The target is the ligand-binding domain of ephrin type-B receptor 3 from Xenopus laevis.

Target sequence: EETLMDTKWTTSELAWVAYPDSGWEEVSGYDEASNPIRTYQVCNVRDSNQNNWLRTQFIPRQDVQRVYVELKFTVRDCNSLPNLRGSCKETFNFFYYESDSDSASADSPFWMENPYIKVDTIAPDESFSRRDSGRVNTKIRSFGPISRAGFYLAFQDLGACVSLISVRVFFKKCPRTTA

Starting minibinder sequence: SERELEEGIRRLRRILRRHGGRFRRLDEYAYRKLSDRRSLREFLRRYGDDGDALLSHLLRESGIDIADLYYFMSREERREILRILRRILRAARQ

Modelled complex:
Amino acid sequence: EETLMDTKWTTSELAWVAYPDSGWEEVSGYDEASNPIRTYQVCNVRDSNQNNWLRTQFIPRQDVQRVYVELKFTVRDCNSLPNLRGSCKETFNFFYYESDSDSASADSPFWMENPYIKVDTIAPDESFSRRDSGRVNTKIRSFGPISRAGFYLAFQDLGACVSLISVRVFFKKCPRTTA
Amino acid sequence: SERELEEGIRRLRRILRRHGGRFRRLDEYAYRKLSDRRSLREFLRRYGDDGDALLSHLLRESGIDIADLYYFMSREERREILRILRRILRAARQ
Repeated sequence: EETLMDTKWTTSELAWVAYPDSGWEEVSGYDEASNPIRTYQVCNVRDSNQNNWLRTQFIPRQDVQRVYVELKFTVRDCNSLPNLRGSCKETFNFFYYESDSDSASADSPFWMENPYIKVDTIAPDESFSRRDSGRVNTKIRSFGPISRAGFYLAFQDLGACVSLISVRVFFKKCPRTTA
Repeated sequence: SERELEEGIRRLRRILRRHGGRFRRLDEYAYRKLSDRRSLREFLRRYGDDGDALLSHLLRESGIDIADLYYFMSREERREILRILRRILRAARQ
């Protein structure tokens, strides 16, 4: 494995782009070893019509074709929230967007599937042992083939209570001469 | 200054006590740690005057999930807590 980007590489602000600005917020946190990390939080579960987007900085492709992304996160169980009305969610969506340059801005591309390409809906682990260990979930997803100069990752919240603890982007070396 | 530190702690307690005891462990832990100048100076050495990091530390040590702040507190209350913690750290440096 070789890492292209890891949110744990810095203790300074990530300064990702959030839309609308009432959604995702960057917050300092700690990892399990008590190291400071930067996280993103959203919990607008009392409000209707949530469509909260978060986009990373541009990530150069470095000639890889398949990208792996490790997400560490928590999602609050809706049943644990008192007096909750409406449509509390327990998942969030994961997207990517390829680009030939670092040209994305607050209003381009549009915050929606197409041009963003959905990778998956991310849900908490239902494993018995993970449920009891403080609710930090780890999920790995991949996408490809990619061919442009780089890409952005994006996350969409539709009304869940989510802590996005870390994001690590990596690739795997694969011999191509044996086919 | 000592006066600014005491004022900051008092304001923080007022905010935390608005929520029906939901943040009682945070209130009690924060009062103890923020009232101890040795503890504050140790924090300053480790994290500088980063109010977000101090809040995260207080939440973790008191067993309070940050999601509870987001669910129960308004955005304005959360921002005020951060402002208070930053002032406390600056006062402790003096």

All the structures and binding effects described here are predicted by computer, and none has been measured.

Hypothetically, would lysine in place of Arg75, in the binder's sixth helix, make binding worse or better? The starting sequence is the first parent, and it cannot be placed reliably on the target, so the arginine's partners are unknown.

Prediction: Worse. The substitution keeps the positive charge, but this design has no dependable binding mode either, leaving the loss unexplained.

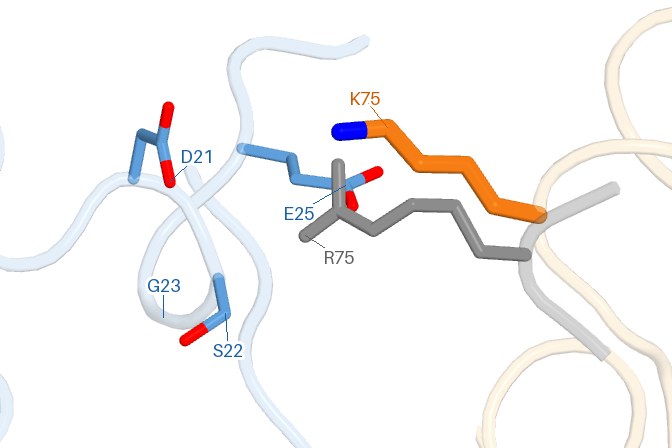
Lysine in place of Arg75 near target Asp21, Ser22 and Glu25, with the old side chain gray, the new one orange and target residues blue. In every panel, a dashed line is a polar contact in that particular model; a bond that most other predictions lack is treated as absent in the text.

How does proline in place of Asp52, a fourth-helix residue whose contacts are also unknown, compare with the parent sequence?

Prediction: It probably underperforms the parent. Its placement remains uncertain. Proline lacks the backbone NH that helices use for hydrogen bonding, which may contribute.

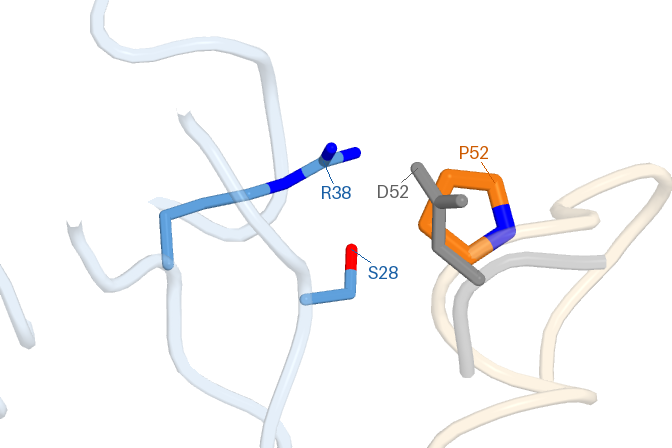
Proline in place of Asp52, with target Ser28 and Arg38.

What's the likely effect of tryptophan in place of Phe72, in the fifth helix, together with alanine in place of Arg78, in the sixth? Neither old residue can be assigned a partner.

Prediction: Likely a loss in binding. The design enlarges a ring and removes a charge, and without a trustworthy complex neither change can be singled out.

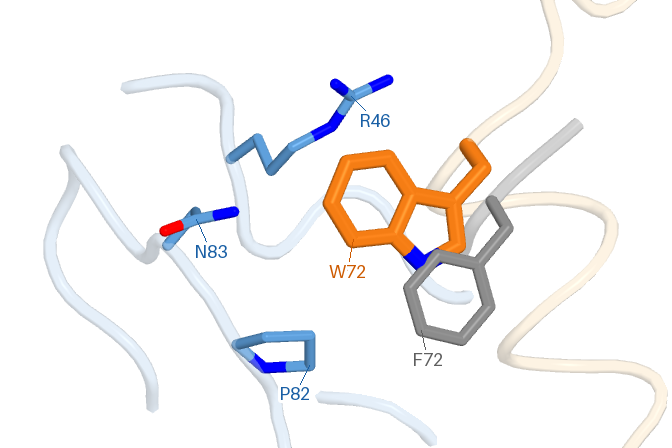
Tryptophan in place of Phe72, with target Arg46, Pro82 and Asn83.

How is recognition of the target affected by glutamate in place of Arg75, which reverses the charge at this sixth-helix position?

Prediction: Recognition suffers. Again no clear binding mode emerges. Since lysine also falls short, arginine's shape or hydrogen bonding may matter beyond its charge.

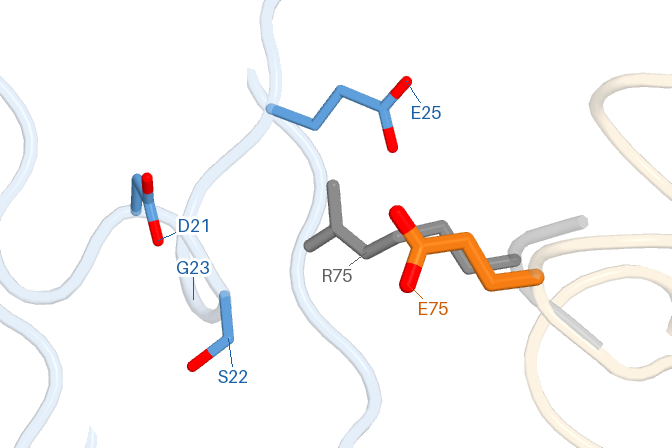
Glutamate in place of Arg75, with target Asp21, Ser22 and Glu25.

Is weaker binding expected with alanine in place of Asp52, in the fourth helix?

Prediction: Yes, weaker binding is expected. There are no reliable contacts to inspect. Alanine suits helices yet loses as proline does, which suggests that a polar side chain is useful here.

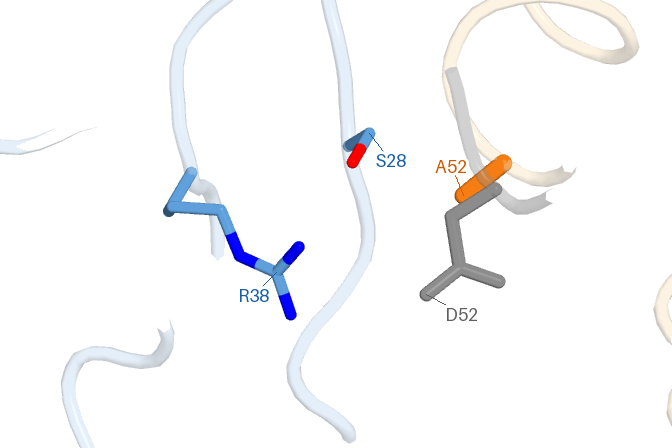
Alanine in place of Asp52, with target Ser28 and Arg38.

Does the binder lose predicted affinity with alanine in place of Ser56, in the fourth helix, and isoleucine in place of Ala92, in the sixth? Neither has known contacts in the parent.

Prediction: No, it is expected to gain affinity, and this design becomes the parent sequence. The complex is now well defined, with Ala56 resting against target Ser28 and Ile92 making no lasting contact. Alanine may steady the helix and fit snugly against the target's strand, though the two substitutions are not tested separately.

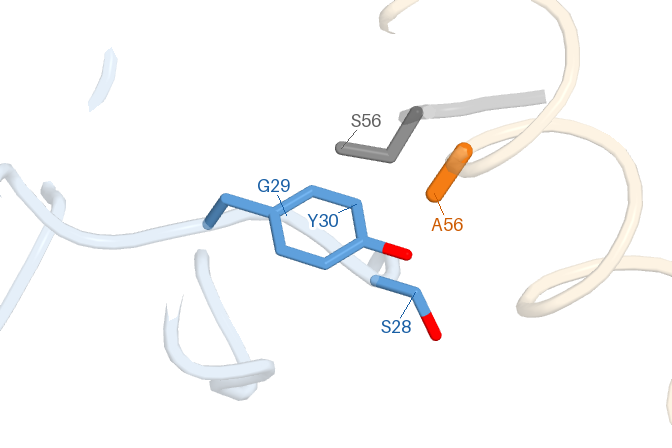
Alanine in place of Ser56, with target Ser28, Gly29 and Tyr30.

Would asparagine in place of Asp52 and isoleucine in place of Tyr71 make binding worse or better? Asp52 touches target Val27, hydrogen-bonds to Ser28 and forms a salt bridge with Arg38. Tyr71, in the fifth helix, lies against target Cys43, Val45, Arg46, Leu81, Pro82 and Leu84, hydrogen-bonding to the Pro82 backbone.

Prediction: Far better, and both substitutions carry forward into the new parent. Asn52 keeps the bonds to target Ser28 and adds one to the Glu26 backbone, while binder Asp50 takes over the salt bridge. Ile71 meets target Cys43, Arg76 and Leu81, and its backbone bonds to Arg46. The compact hydrophobic side chain may let the helix seat more comfortably.

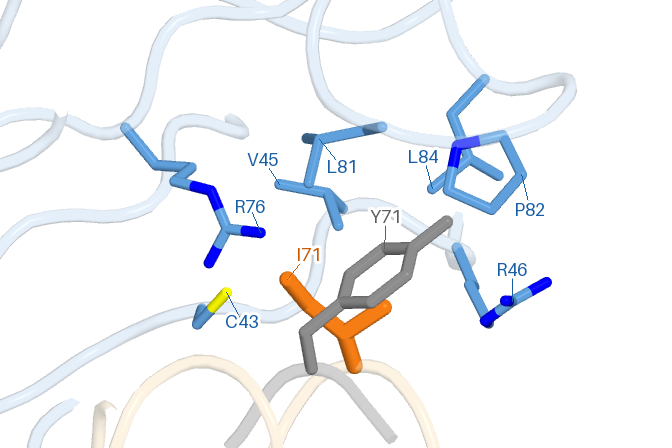
Isoleucine in place of Tyr71, with target Cys43, Arg46, Arg76, Leu81 and Pro82.

How does a design with histidine in place of Arg60 and tyrosine in place of Ile71 compare with this parent? Arg60, in the fourth helix, leans on target Tyr30, and Ile71 touches target Cys43, Arg76 and Leu81.

Prediction: It probably underperforms the parent. His60 still meets target Tyr30 and Tyr71 reaches target Pro82 and Leu84 again, but Asn52 loses its bond to target Glu26. The larger ring at 71 may shift the binder.

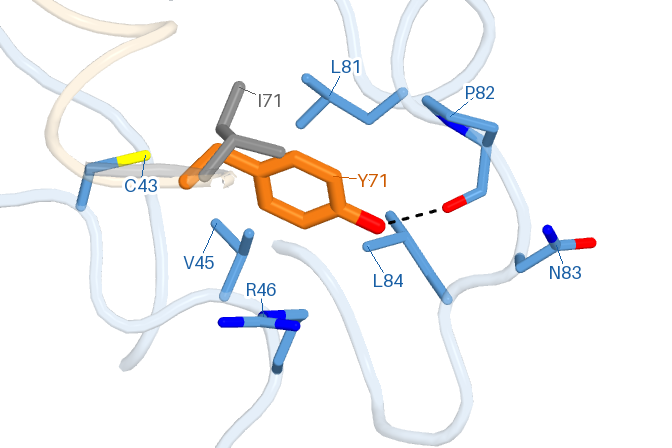
Tyrosine in place of Ile71, with target Val45, Arg46, Leu81, Pro82 and Leu84.

What's the likely effect of serine in place of Asn52 and lysine in place of Arg60? The asparagine bonds to target Glu26 and Ser28, and the arginine touches target Tyr30.

Prediction: Likely no real change, so the parent stays. Ser52 preserves the bonds to target Ser28, and Lys60 bonds to target Ser34. A small polar residue may be enough at 52.

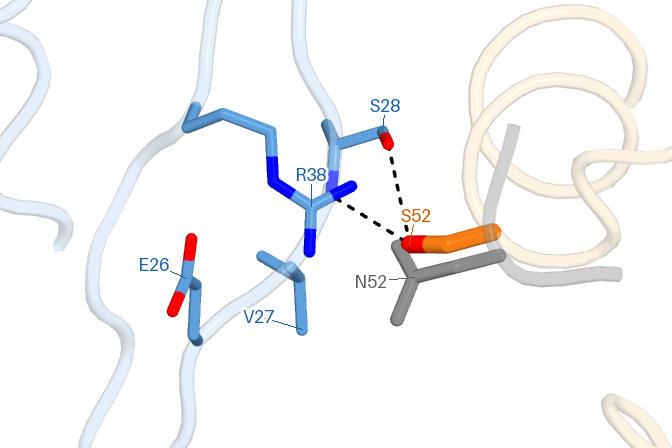
Serine in place of Asn52, with target Glu26, Val27 and Ser28.

What happens to recognition with tyrosine in place of both Asn52 and Ile66? Besides the asparagine's hydrogen bonds, both residues touch target Val27, Ile66 from the fifth helix.

Prediction: Recognition suffers badly. Tyr52 lies against target Val27 and Ser28 without hydrogen bonding, and Tyr66 touches target Val27 and Gln41. Binder Ala56, Tyr70 and Ile71 all give up some packing, so the added bulk may disturb the fit.

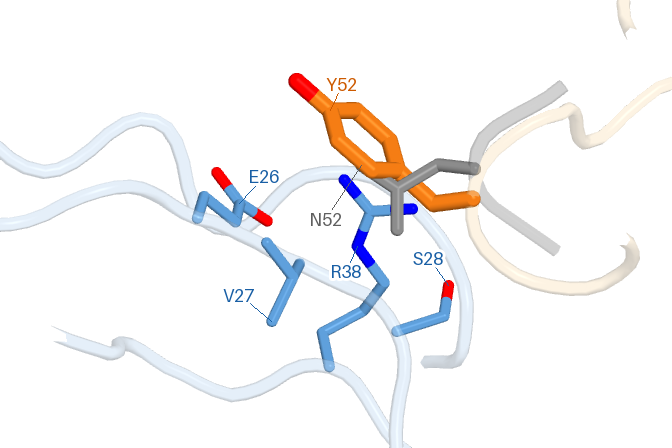
Tyrosine in place of Asn52, with target Glu26, Val27 and Ser28.

Is weaker binding expected with aspartate in place of Asn52 and arginine in place of Ala67? Asn52 bonds to target Glu26 and Ser28, while Ala67, in the fifth helix, only grazes target Gln41, Cys43, Arg76 and Cys161.

Prediction: Yes, weaker binding is predicted. Asp52 regains the salt bridge to target Arg38 as binder Asp50 loses it. Arg67 bonds to target Thr74 and the Ser133 backbone, but its positive charge sits close to target Arg76, a plausible source of repulsion.

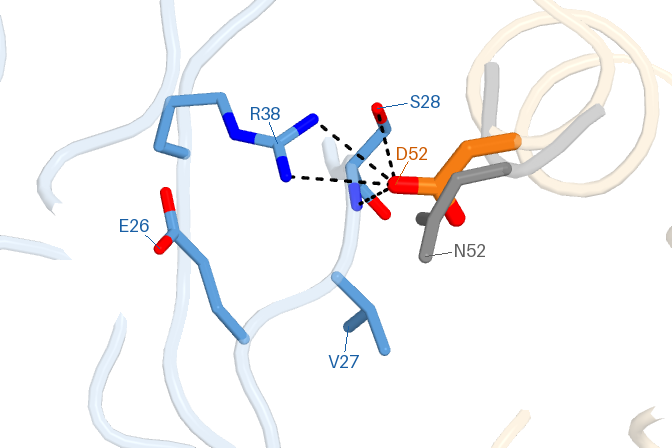
Aspartate in place of Asn52, with target Val27, Ser28 and Arg38.

Is predicted affinity lost with leucine in place of Arg60 and tyrosine in place of Ala67? The arginine rests on target Tyr30, and the alanine skims the surface around target Cys161.

Prediction: Yes, computed affinity falls. Leu60 has no persistent partner. Tyr67 makes broad contact, including hydrogen bonds to target Thr74 and Ser163, but binder Asn52 and Ala56 lose interactions with target Ser28. Gains at one patch may come at another's expense.

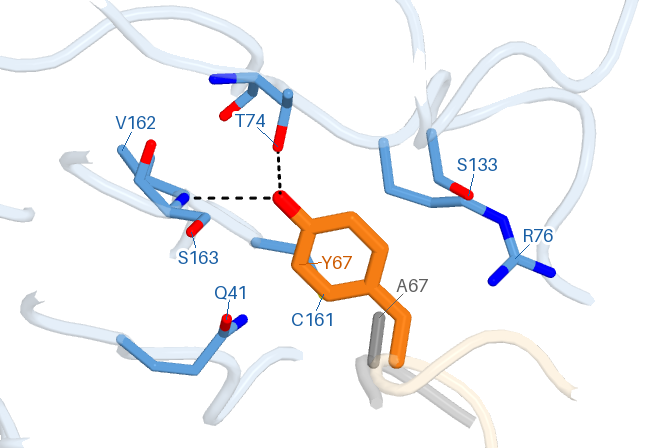
Tyrosine in place of Ala67, with target Thr74, Arg76, Cys161 and Ser163.

Would histidine in place of Arg60 and phenylalanine in place of Tyr70 make binding worse or better? Arg60 touches target Tyr30. Tyr70, in the fifth helix, hydrogen-bonds to target Glu25 and lies against Gln41 and Cys43.

Prediction: Neither better nor worse, and the parent is kept. Phe70 loses the hydrogen bond but retains the ring's contacts and adds target Val27. His60 touches target Tyr30 and bonds to Ser34. The tyrosine hydroxyl seems dispensable, unless histidine compensates.

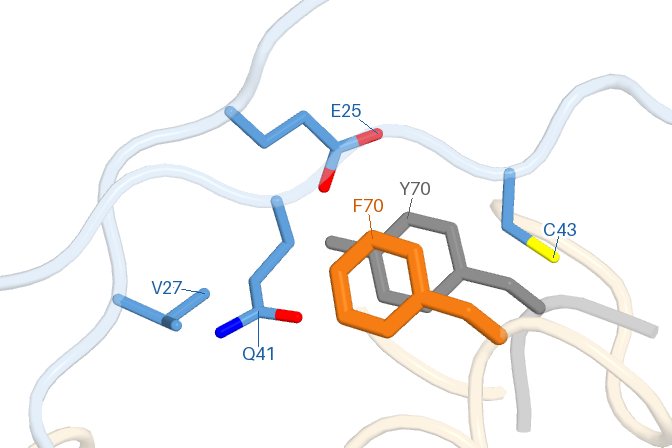
Phenylalanine in place of Tyr70, with target Glu25, Val27, Gln41 and Cys43.

How do serine in place of Asn52 and tyrosine in place of Ile71 fare against the parent? The old residues engage target Glu26 through Ser28 and the patch around target Leu81, respectively.

Prediction: The design probably underperforms the parent. Ser52 holds on to target Ser28, and Tyr71 bonds to the backbone of target Pro82, while neighbouring Tyr70 leaves target Cys43. Serine is tolerated in an earlier pairing, so suspicion falls on tyrosine.

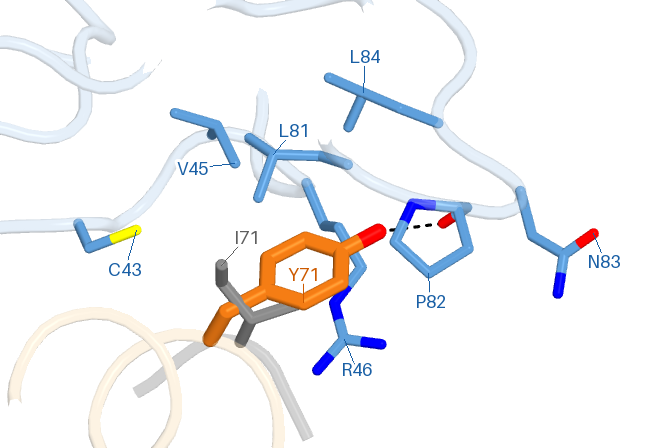
Tyrosine in place of Ile71, with target Cys43, Val45, Arg46, Leu81 and Pro82.

What's the likely effect of tyrosine in place of Ile71 alone, changing only the residue that touches target Cys43, Arg76 and Leu81?

Prediction: Likely a large loss in binding. Tyr71 spreads onto target Val45, Pro82 and Leu84 but leaves Arg76, and Asn52 loses hydrogen bonds to the target's Glu26 backbone and Ser28 side chain. This isolates isoleucine's advantage. The ring touches more of the target, yet apparently pulls the rest of the interface out of alignment.

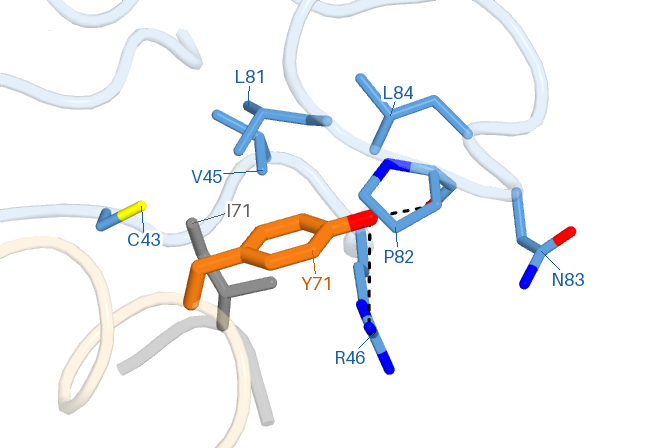
Tyrosine in place of Ile71, with target Cys43, Val45, Arg46, Pro82 and Leu84.

How does recognition respond to serine in place of Asn52 and phenylalanine in place of Tyr70? Asn52 bonds to target Glu26 and Ser28, and Tyr70 to target Glu25.

Prediction: Recognition looks essentially the same, and the parent stays. Ser52 bonds to target Ser28, while Phe70 covers target Glu25, Val27 and Gln41. A polar group at 52 and a ring at 70 seem to preserve what matters.

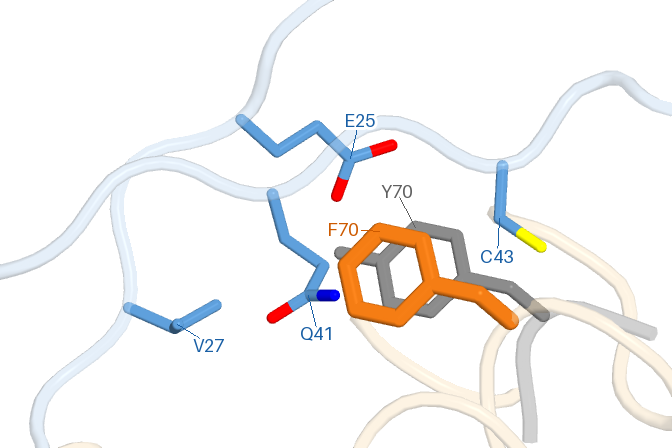
Phenylalanine in place of Tyr70, with target Glu25, Val27 and Gln41.

Is weaker binding expected with tyrosine in place of Arg60, which lies against target Tyr30?

Prediction: Yes, weaker binding is expected, though with some doubt. Tyr60 keeps that contact and bonds to target Ser34, but binder Asp50 loses its salt bridge and Asn52 loses target Glu26 and Val27. The large, rigid ring may nudge the fourth helix.

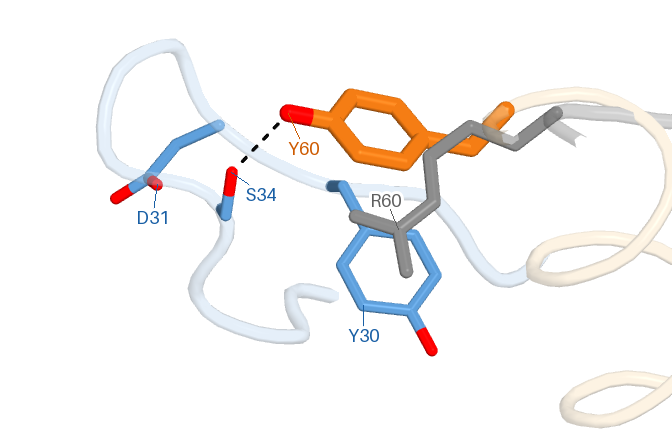
Tyrosine in place of Arg60, with target Tyr30, Asp31 and Ser34.

Does the binder lose predicted affinity with tryptophan in place of Ala67 and glutamine in place of Ile71? Both old residues face target Cys43 and Arg76, the alanine only brushing them.

Prediction: Yes, predicted affinity drops sharply, and the binder no longer has a reliable position on the target. Tryptophan may be too large, or glutamine too polar, but there are no contacts to settle it.

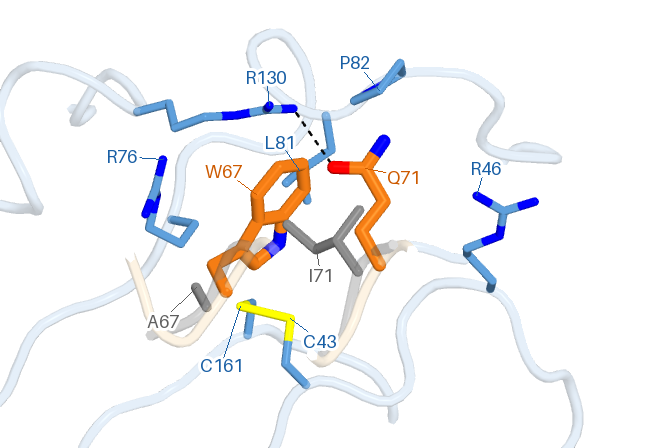
Tryptophan in place of Ala67 and glutamine in place of Ile71, with target Cys43, Arg76, Leu81 and Cys161.

Would leucine in place of Ala67 make binding worse or better? The alanine scarcely reaches target Gln41, Cys43, Arg76 and Cys161.

Prediction: Better, and this design becomes the parent sequence. Leu67 settles against target Cys161, Val162 and Ser163, and Ala56 picks up target Tyr30. Leucine probably fills space that alanine leaves empty, without arginine's charge or an aromatic ring's bulk. The gain comes despite losing the Asp50 salt bridge and the bond from Asn52 to target Glu26, so neither appears essential.

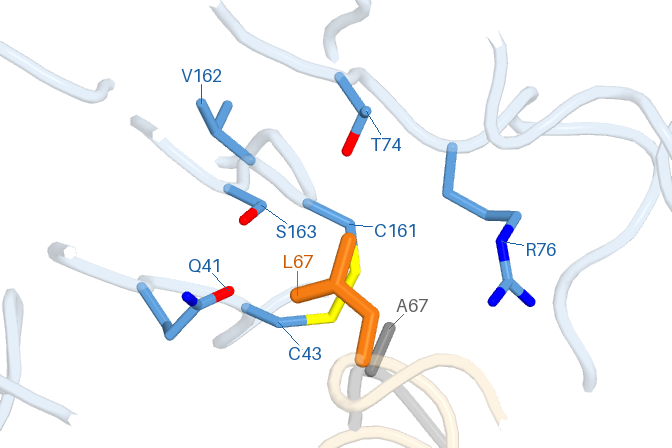
Leucine in place of Ala67, with target Cys161, Val162 and Ser163.

That design ranks best overall and is predicted to bind far better than the start, with a confidently modelled interface. It carries Asn52, Ala56, Leu67, Ile71 and Ile92.

Final sequence: SERELEEGIRRLRRILRRHGGRFRRLDEYAYRKLSDRRSLREFLRRYGDDGNALLAHLLRESGIDILDLYIFMSREERREILRILRRILRAIRQ

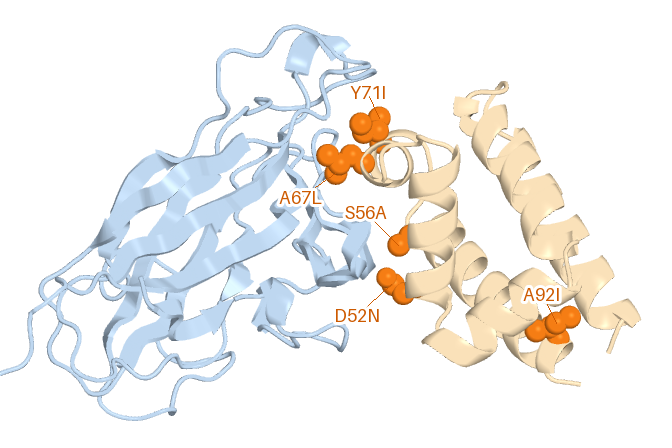
The whole final complex, with the target pale blue, the binder pale orange and side chains that differ from the start as orange spheres.

For this target, the predictions favor medium-sized aliphatic side chains on the binder's fifth helix: leucine at 67 against target Cys161 through Ser163, and isoleucine at 71 against target Cys43, Arg76 and Leu81. Single substitutions support both. Beside them, either tyrosine or phenylalanine at 70 can cover target Glu25 and Gln41.

On the fourth helix, they favor a small hydrogen-bonding residue at 52, asparagine or serine, facing target Ser28. Alanine at 56 fits nearby, although its benefit is seen only together with Ile92. Arginine at 60 meets target Tyr30 and Ser34, with lysine and histidine tolerated in paired substitutions. Complementary charges complete the modelled interface: binder Asp65 and Asp68 pair with target Arg76, and binder Arg75 and Arg78 with target Glu25.

The predictions argue against tyrosine at 71 and probably at 60, proline or alanine at 52, and lysine or glutamate at 75. Designs with large aromatics at 52, 66 or 67, or arginine at 67, also fare worse, though each carries a second substitution. Extra contacts at one position seem to help only when both helices can still sit well on the target.